# Mutations at the interface of a HapK minibinder

Methionine is the signature residue of this site on HapK, a bacterial REDY-like protein: three methionines form a hydrophobic patch, with charged residues nearby. The binder is an 89-residue minibinder that meets the site with two helices. All structures and effects described here are predictions, and none rests on a binding measurement.

Target sequence: MQTPPNLFILYTLKQGVSPQAFEDWVITTDQPAMRSLARVQSFRTYRAERLLMGEGAPGISYIEAFAIPDLEGFTAEDMAGETVQSIMGAFMGFADAPQFIVVSEIK

Starting binder: HRRRRRRELRIDLRFLFFMIVVLFRQFQSLAPALERLRRRLPKAGDDEREPLRKLIDMVEGNMEKIVEQMIKYAEEYVEVAEEFEEEER

Predicted structure:
């Protein structure tokens, strides 16, 4: 049984950022680093491929889903750590105006 | 319910502060790079001038967005901090 995601991050890339360079960083650096943290129970990154209905591109380019049930501990301890600071610094160099959304599953 | 709200506000304050610091460091790293690009522009050859000008415009635009985002987070931080102090009373 897996803990459902409770934090979503929605964003586009900054002007001049290569999607391929970003996705390579996600696979080689972002995901391994964040998944190494005990409080991060799962982390998935999705590329917004297209609108199923409608014209034009989706309003966002990527969606991230984290399962971090102990957000209080994460913000108090992990965010002070070198891993999260390094990853967030790099991430904010790629992402444009990301939204961080805390959610609860409706059951 | 008051205890749950205080915990949520504390989480939000820590995130907001963290994001402001990250953005400030990004701004600091871009400023000297922009200065170097600006000094190169009058010395650029014909084939390099327009690409360099576009790069300068892109860096300037990104720095402006960083400042705008820092201001939004700072305003939100003040609002959340005021609510947090009220919940402690």
């Amino acid at each position: 049984m897996q803990t459902p995601p409770n934090l979503f991050i929605l964003y586009t890339l900054k002007q001049g950022v290569s999607p391929q360079a970003f996705e390579d960083w996600v696979i080689t650096t972002d995901q391994p680093a964040m998944r190494s943290l005990a409080r991060v129970q799962s982390f998935r990154t999705y590329r917004a491929e297209r609108l199923l209905m409608g014209e034009g591109a989706p309003g966002i380019s990527y969606i991230e889903a984290f399962a971090i049930p102990d957000l209080e501990g994460f913000t108090a301890e992990d965010m002070a750590g070198e891993t999260v600071q390094s990853i967030m610094g790099a991430f904010m160099g790629f992402a444009d105006a990301p939204q961080f959304i805390v959610v609860s599953e409706i059951k | 319910h008051r205890r749950r709200r205080r915990r949520e506000l504390r989480i939000d304050l820590r995130f907001l502060f963290f994001m402001i610091v990250v953005l400030f460091r990004q701004f600091q790293s871009l400023a000297p790079a922009l200065e170097r690009l600006r000094r190169r522009l009058p010395k650029a050859g014909d084939d390099e001038r327009e690409p360099l000008r576009k790069l300068i415009d892109m860096v300037e635009g990104n720095m402006e967005k960083i400042v705008e985002q820092m201001i939004k987070y700072a305003e939100e931080y003040v609002e959340v901090a005021e609510e947090f102090e009220e919940e402690e009373r």

Target residues are labelled as such, and all others belong to the binder. On helix 1, F15, F18, M19 and V22 cover target M79, M88 and M92, while R10 forms a salt bridge with target E72. On helix 2, K65 pairs with target D96. Each variant is made from and compared with the current lead, initially the starting design, and its mutations carry forward only if it becomes the lead.

## Helix 1 and the helical face of the target

Variant 1, with R14D, V22A and R25Q, is predicted to bind worse. The shorter D14 loses target A76 and A22 loses target M92, although Q26 gains a contact with target G93. Reduced coverage of the surface may explain the decline.

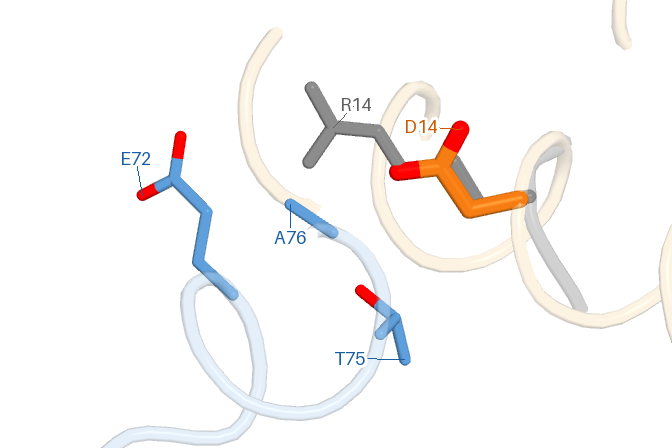
R14D is shown with target E72, T75 and A76, with the old side chain in gray, the new one in orange and target residues in blue. Here and below, any dashes link polar atoms that lie close in one sampled model; the text follows the consensus of the predictions, so the two can differ.

Variant 2 combines R10F, R14L and V22Y, and predicted binding is greatly reduced. F10 gives up the salt bridge to target E72, while L14 keeps the arginine's contacts. Y22 leaves target M92 for target M79 and Q85, hydrogen bonding to the backbone of the former. The binder shifts, separating I11 from target L71 and F18 from target M88.

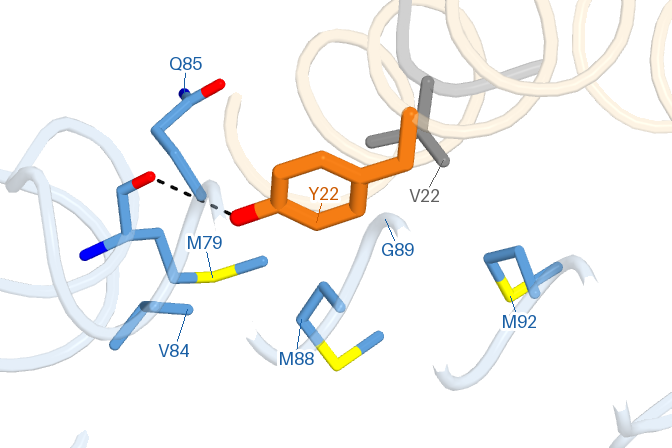
V22Y is shown among target M79, Q85, M88 and M92.

With R10E, R14K, L23A and K65E, variant 3 is predicted to bind worse. Both salt bridges disappear, E65 places a negative charge beside target D96, and the binder's new K14 only grazes the surface. The charge reversals probably suit these acidic parts of the site poorly.

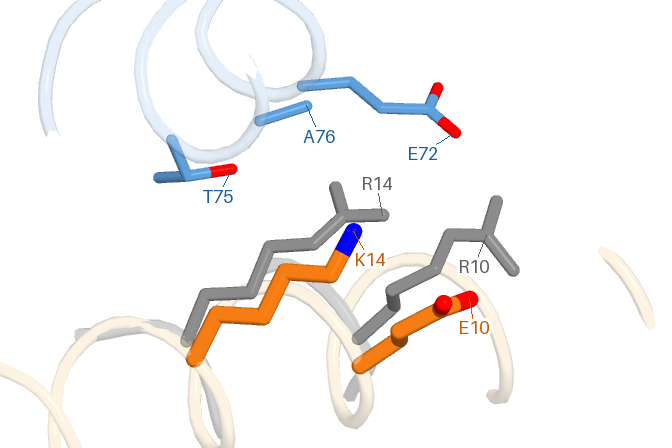
R14K and R10E appear with target E72, T75 and A76.

Variant 4 carries R7N, F15L, L23I and Q69E and is predicted to bind much worse. L15 gains target F100 and I23 rests against target M92, but N7 nearly loses target E72. E69 hydrogen bonds to the backbone of target A97 while sitting close to target D96, so charge repulsion may outweigh the added contacts.

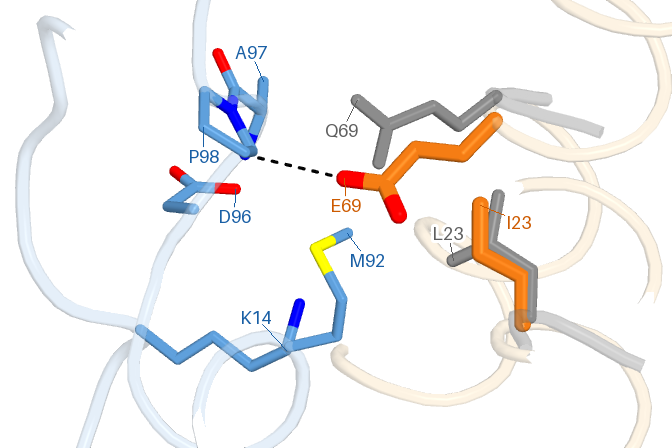
Q69E and L23I are drawn with target M92, D96 and A97.

In variant 5, R10L and V22Y leave predicted binding essentially unchanged. The salt bridge to target E72 is lost, and Y22 again bonds to the backbone of target M79. Either the bridge is dispensable here or the tyrosine compensates. The comparison suggests that V22Y alone does not account for the large loss in variant 2.

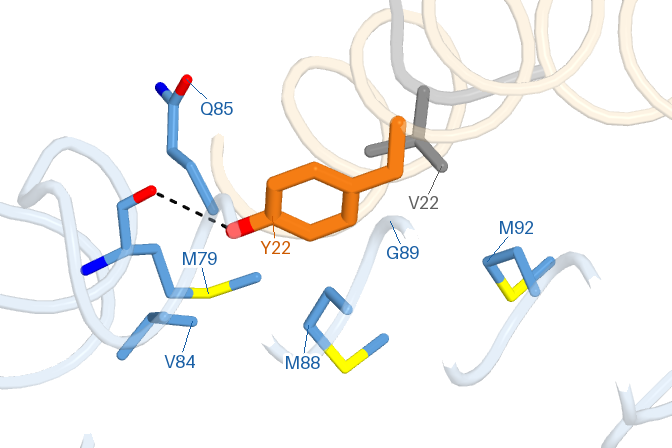
V22Y appears beside target M79, Q85, M88 and M92.

Variant 6, with R14N, F18I and K65S, is predicted to bind about as well as the current lead. N14 retains target T75, I18 keeps target M79 but loses target V84, Q85 and M88, and S65 cannot form the salt bridge to target D96. The contacts do not explain why these losses are tolerated.

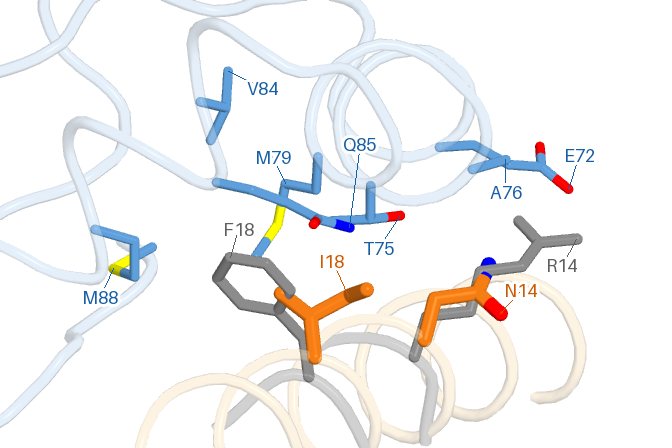
F18I and R14N are shown with target T75, A76, M79, V84, Q85 and M88.

I11M and F15L together reduce predicted binding in variant 7. M11 still touches target L71 and E72, and L15 still touches target M79. With the partners unchanged, a poorer fit of side-chain shape is possible but not established.

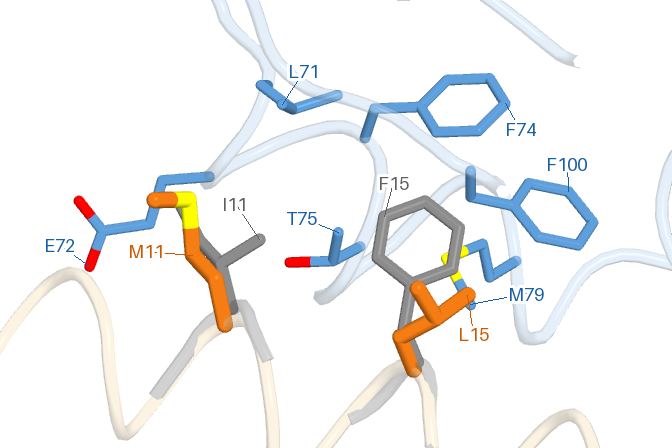
I11M and F15L are drawn with target L71, E72, M79 and F100.

## Helix 2 and the borders of the methionine patch

Variant 8 introduces H1S, R7K and Y73W and is predicted to bind better, becoming the current lead. Y73 only brushes target P98, whereas the larger W73 lies against target M92 and F100. K7 adds a salt bridge to target E72, and position 1 has no stable contact before or after. Both wider hydrophobic coverage and the new charge pair are plausible contributors.

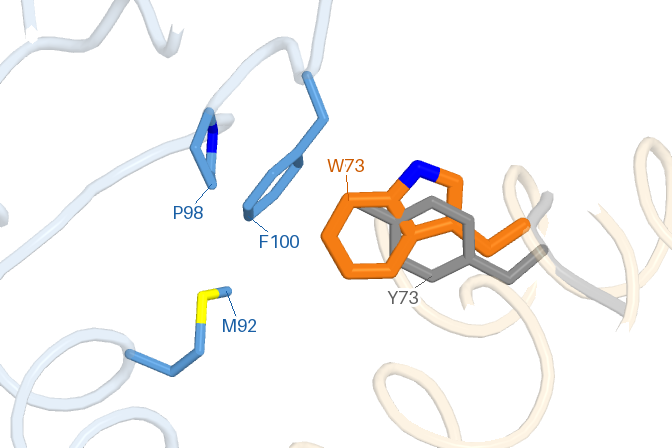
Y73W is shown with target M92, P98 and F100.

Variant 9 adds L23Y, M58Y and N62W, and predicted binding is sharply reduced. Y23 stays on target M92, but Y58 largely withdraws from target Q15 and G16, and W62 loses the hydrogen bond to the backbone of target Q15. The K65 salt bridge and the packing of W73 also vanish, suggesting that bulky rings at this loop unseat helix 2.

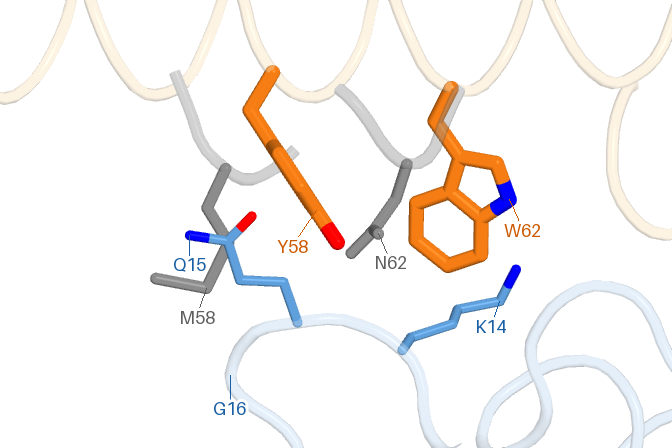
N62W and M58Y appear beside target K14, Q15 and G16.

With R10M, L23R and N62H, variant 10 is predicted to bind worse. M10 cannot pair with target E72, and H62 lacks the backbone bond to target Q15. R23 still touches target M92 but brings a positive charge near target K14, which is probably unfavorable. V22 and Q26 both lose target M92.

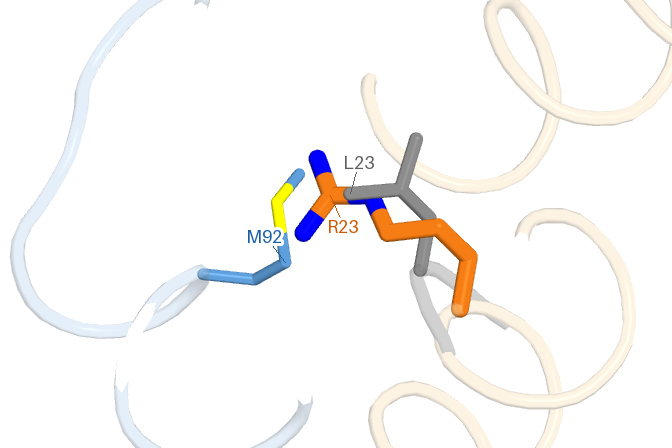
L23R is drawn next to target M92.

R10L and Q69R reduce predicted binding in variant 11. R69 makes closer contact with target A97, but both salt bridges to target E72 are lost, as is the bond from N62 to target Q15. Because R10L is tolerated in variant 5, the cost may depend on Q69R or on the different background.

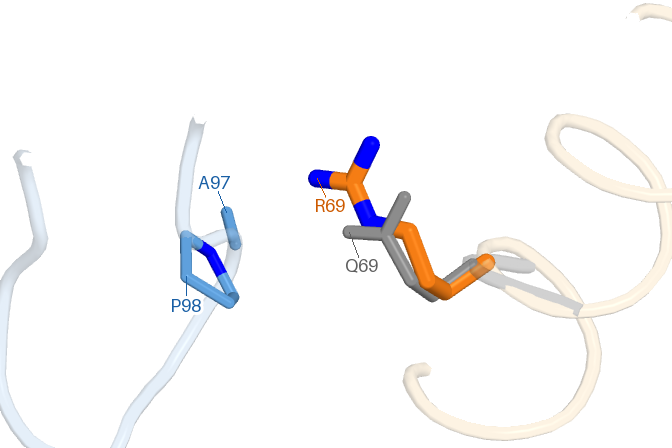
Q69R is shown with target A97 and P98.

Variant 12, carrying F15H and Q69W, is predicted to bind far worse. In the current lead, F15 lies on target M79 and F100, and Q69 skims target A97 and P98. The variant cannot be placed reliably, so any penalty from the polar histidine or the bulky tryptophan remains conjecture.

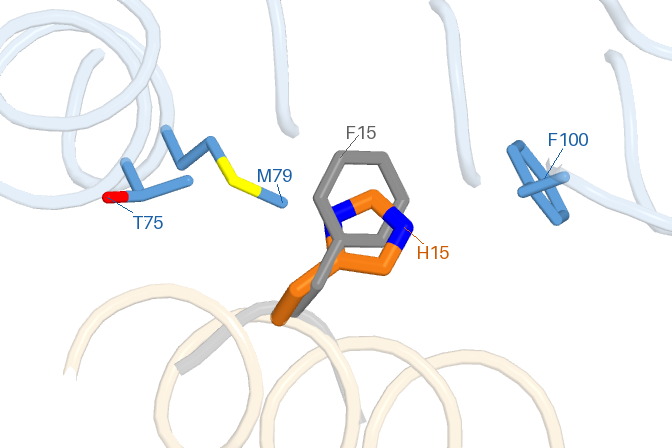
F15H is overlaid on the earlier design's pose, with target T75, M79 and F100.

Variant 13 combines M58T, N62Q, K65A and W73V, and predicted binding is reduced. All four positions lose stable contact, releasing target K14, Q15, G16 and D96 and removing the ring from target M92 and F100. Helix 2 therefore appears to contribute to the interface, although the individual effects cannot be separated.

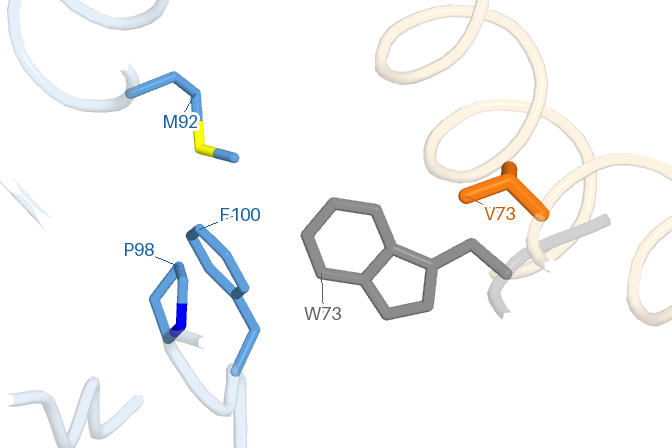
W73V appears with target M92, P98 and F100.

## The hydrophobic face of helix 1 and its polar neighbors

Variant 14, with R10Y, I11V, R14V and K65A, is predicted to bind worse. V11 preserves contact with target L71 and E72, and V14 keeps only target T75. All salt bridges to target E72 and D96 are gone, and extra packing by F15, F18 and M19 apparently fails to compensate.

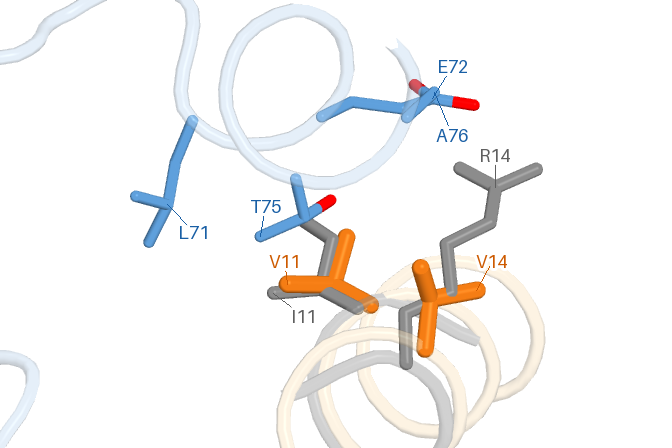
I11V and R14V are shown with target L71, E72, T75 and A76.

F15V and F18A greatly reduce predicted binding in variant 15. V15 touches target T75 instead of target M79 and F100. A18 packs only against target M79, though its backbone bonds to target Q85. M19 also loses target F100, and V22 loses target M92. Removing both rings probably leaves too little bulk over the methionine patch.

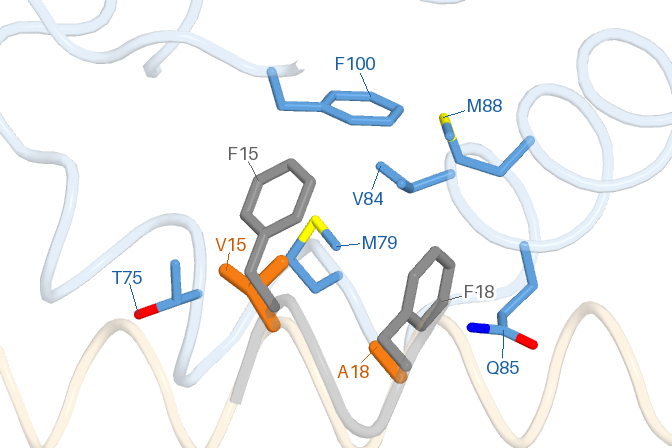
F18A and F15V are drawn with target T75, M79, Q85, M88 and F100.

Variant 16 carries R10E, R14Q, F18N and M19G and is predicted to bind much worse. No dependable binding arrangement emerges. The mutations remove two hydrophobic side chains from the methionine patch and reverse a charge facing target E72, and glycine may also weaken the helix.

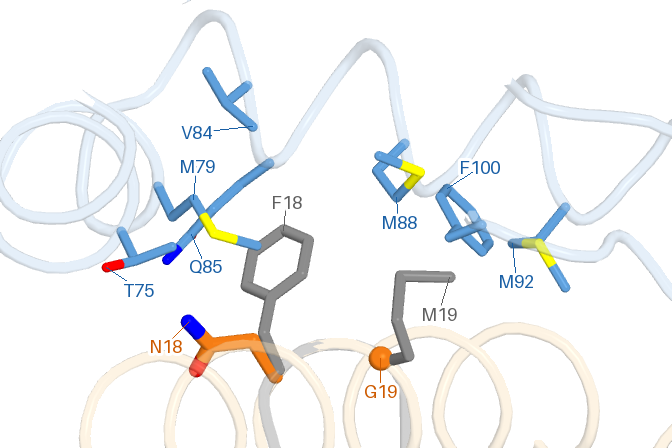
F18N and M19G are superimposed on the earlier design's pose, with target M79, M88, M92 and F100.

With I11T, R14K, F18L and R25E, variant 17 shows strongly reduced predicted binding. Its position on the target is too uncertain to assign new contacts. A polar threonine may suit target L71 less well than isoleucine does. Loss of the F18 ring is an incomplete explanation, since variant 6 tolerates it.

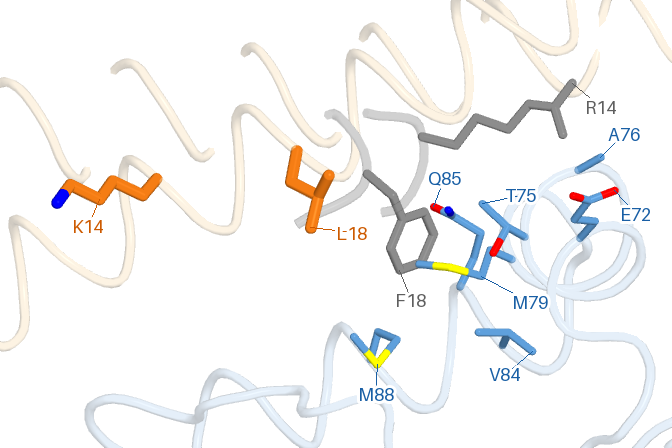
F18L and R14K appear with target T75, A76, M79 and M88.

Variant 18 introduces V22F and Q26D, which improve predicted binding and make it the current lead. F22 keeps the valine's contacts with target M88 and M92 and adds target Q85, while F18 trades target V84, Q85 and M88 for target A80. D26 exchanges hydrogen bonds to the backbone of target G89 and M92 for a salt bridge with target K14, and R25 bonds to target Q85. Aromatic rings generally pack well against methionine, so the ring, the charge pair or both may be responsible.

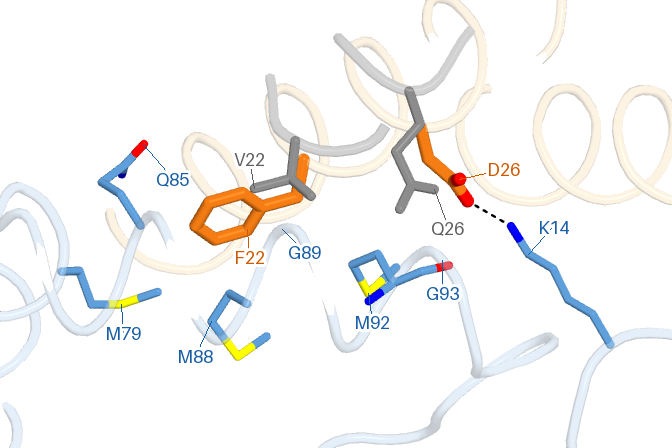
V22F and Q26D are shown with target K14, Q85, M88, G89 and M92.

Variant 19 adds R14N, F15A, L23A and K65S, is predicted to bind better, and becomes the current lead. N14 keeps target T75, while A15 loses target F100 and only grazes target T75 and M79. A23 retains little contact with target M92. S65 replaces the salt bridge to target D96 with a hydrogen bond, and I66 gains target K14. The contacts do not readily explain the gain, but with F18 and F22 in place, smaller neighbors may let the helices settle more favorably.

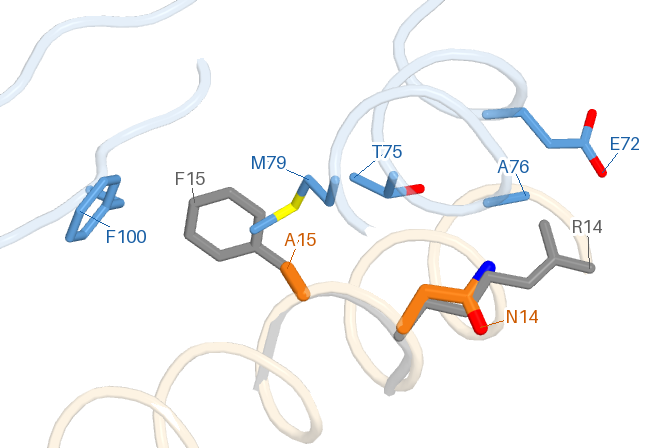
R14N and F15A are drawn with target T75, A76, M79 and F100.

## The whole interface

Variant 19 is the best design overall and is predicted to bind far better than the start, with a confidently modelled interface. It carries H1S, R7K, R14N, F15A, V22F, L23A, Q26D, K65S and Y73W.

Final binder: SRRRRRKELRIDLNALFFMIVFAFRDFQSLAPALERLRRRLPKAGDDEREPLRKLIDMVEGNMESIVEQMIKWAEEYVEVAEEFEEEER

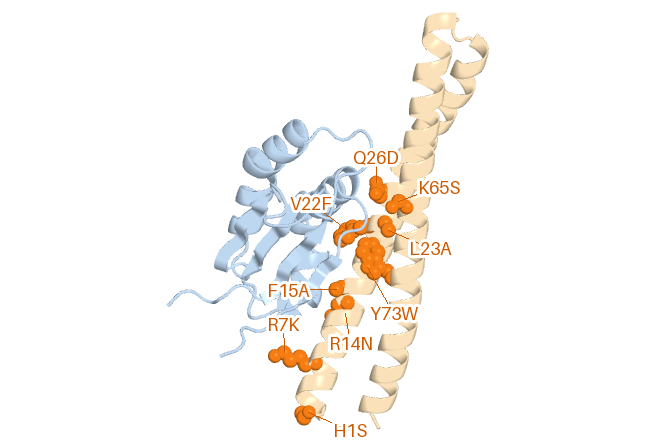
The final complex is shown with the target in pale blue, the binder in pale orange and side chains that differ from the start as orange spheres.

The predictions favor large hydrophobic side chains over the methionine patch: F18 on target M79, M19 on target M88, M92 and F100, F22 on target Q85 and M88, and W73 on target M92 and P98. I11 extends this surface to target L71. Around it they favor complementary polar groups, with K7 and R10 at target E72, D26 at target K14, R25 at target Q85 and S65 at target D96. M58, N62 and I66 hold the loop at target K14 and Q15. Smaller residues fit at positions 14, 15 and 23 in the final context, although replacing F15 accompanies a loss in every variant lacking F22.

The predictions disfavor like charges near target E72, D96 or K14, bulky rings at positions 58 and 62, stripping the contacts of helix 2, and removing several central hydrophobic side chains without replacement. Because every variant carries multiple mutations, these preferences apply most securely to the combinations in which they appear.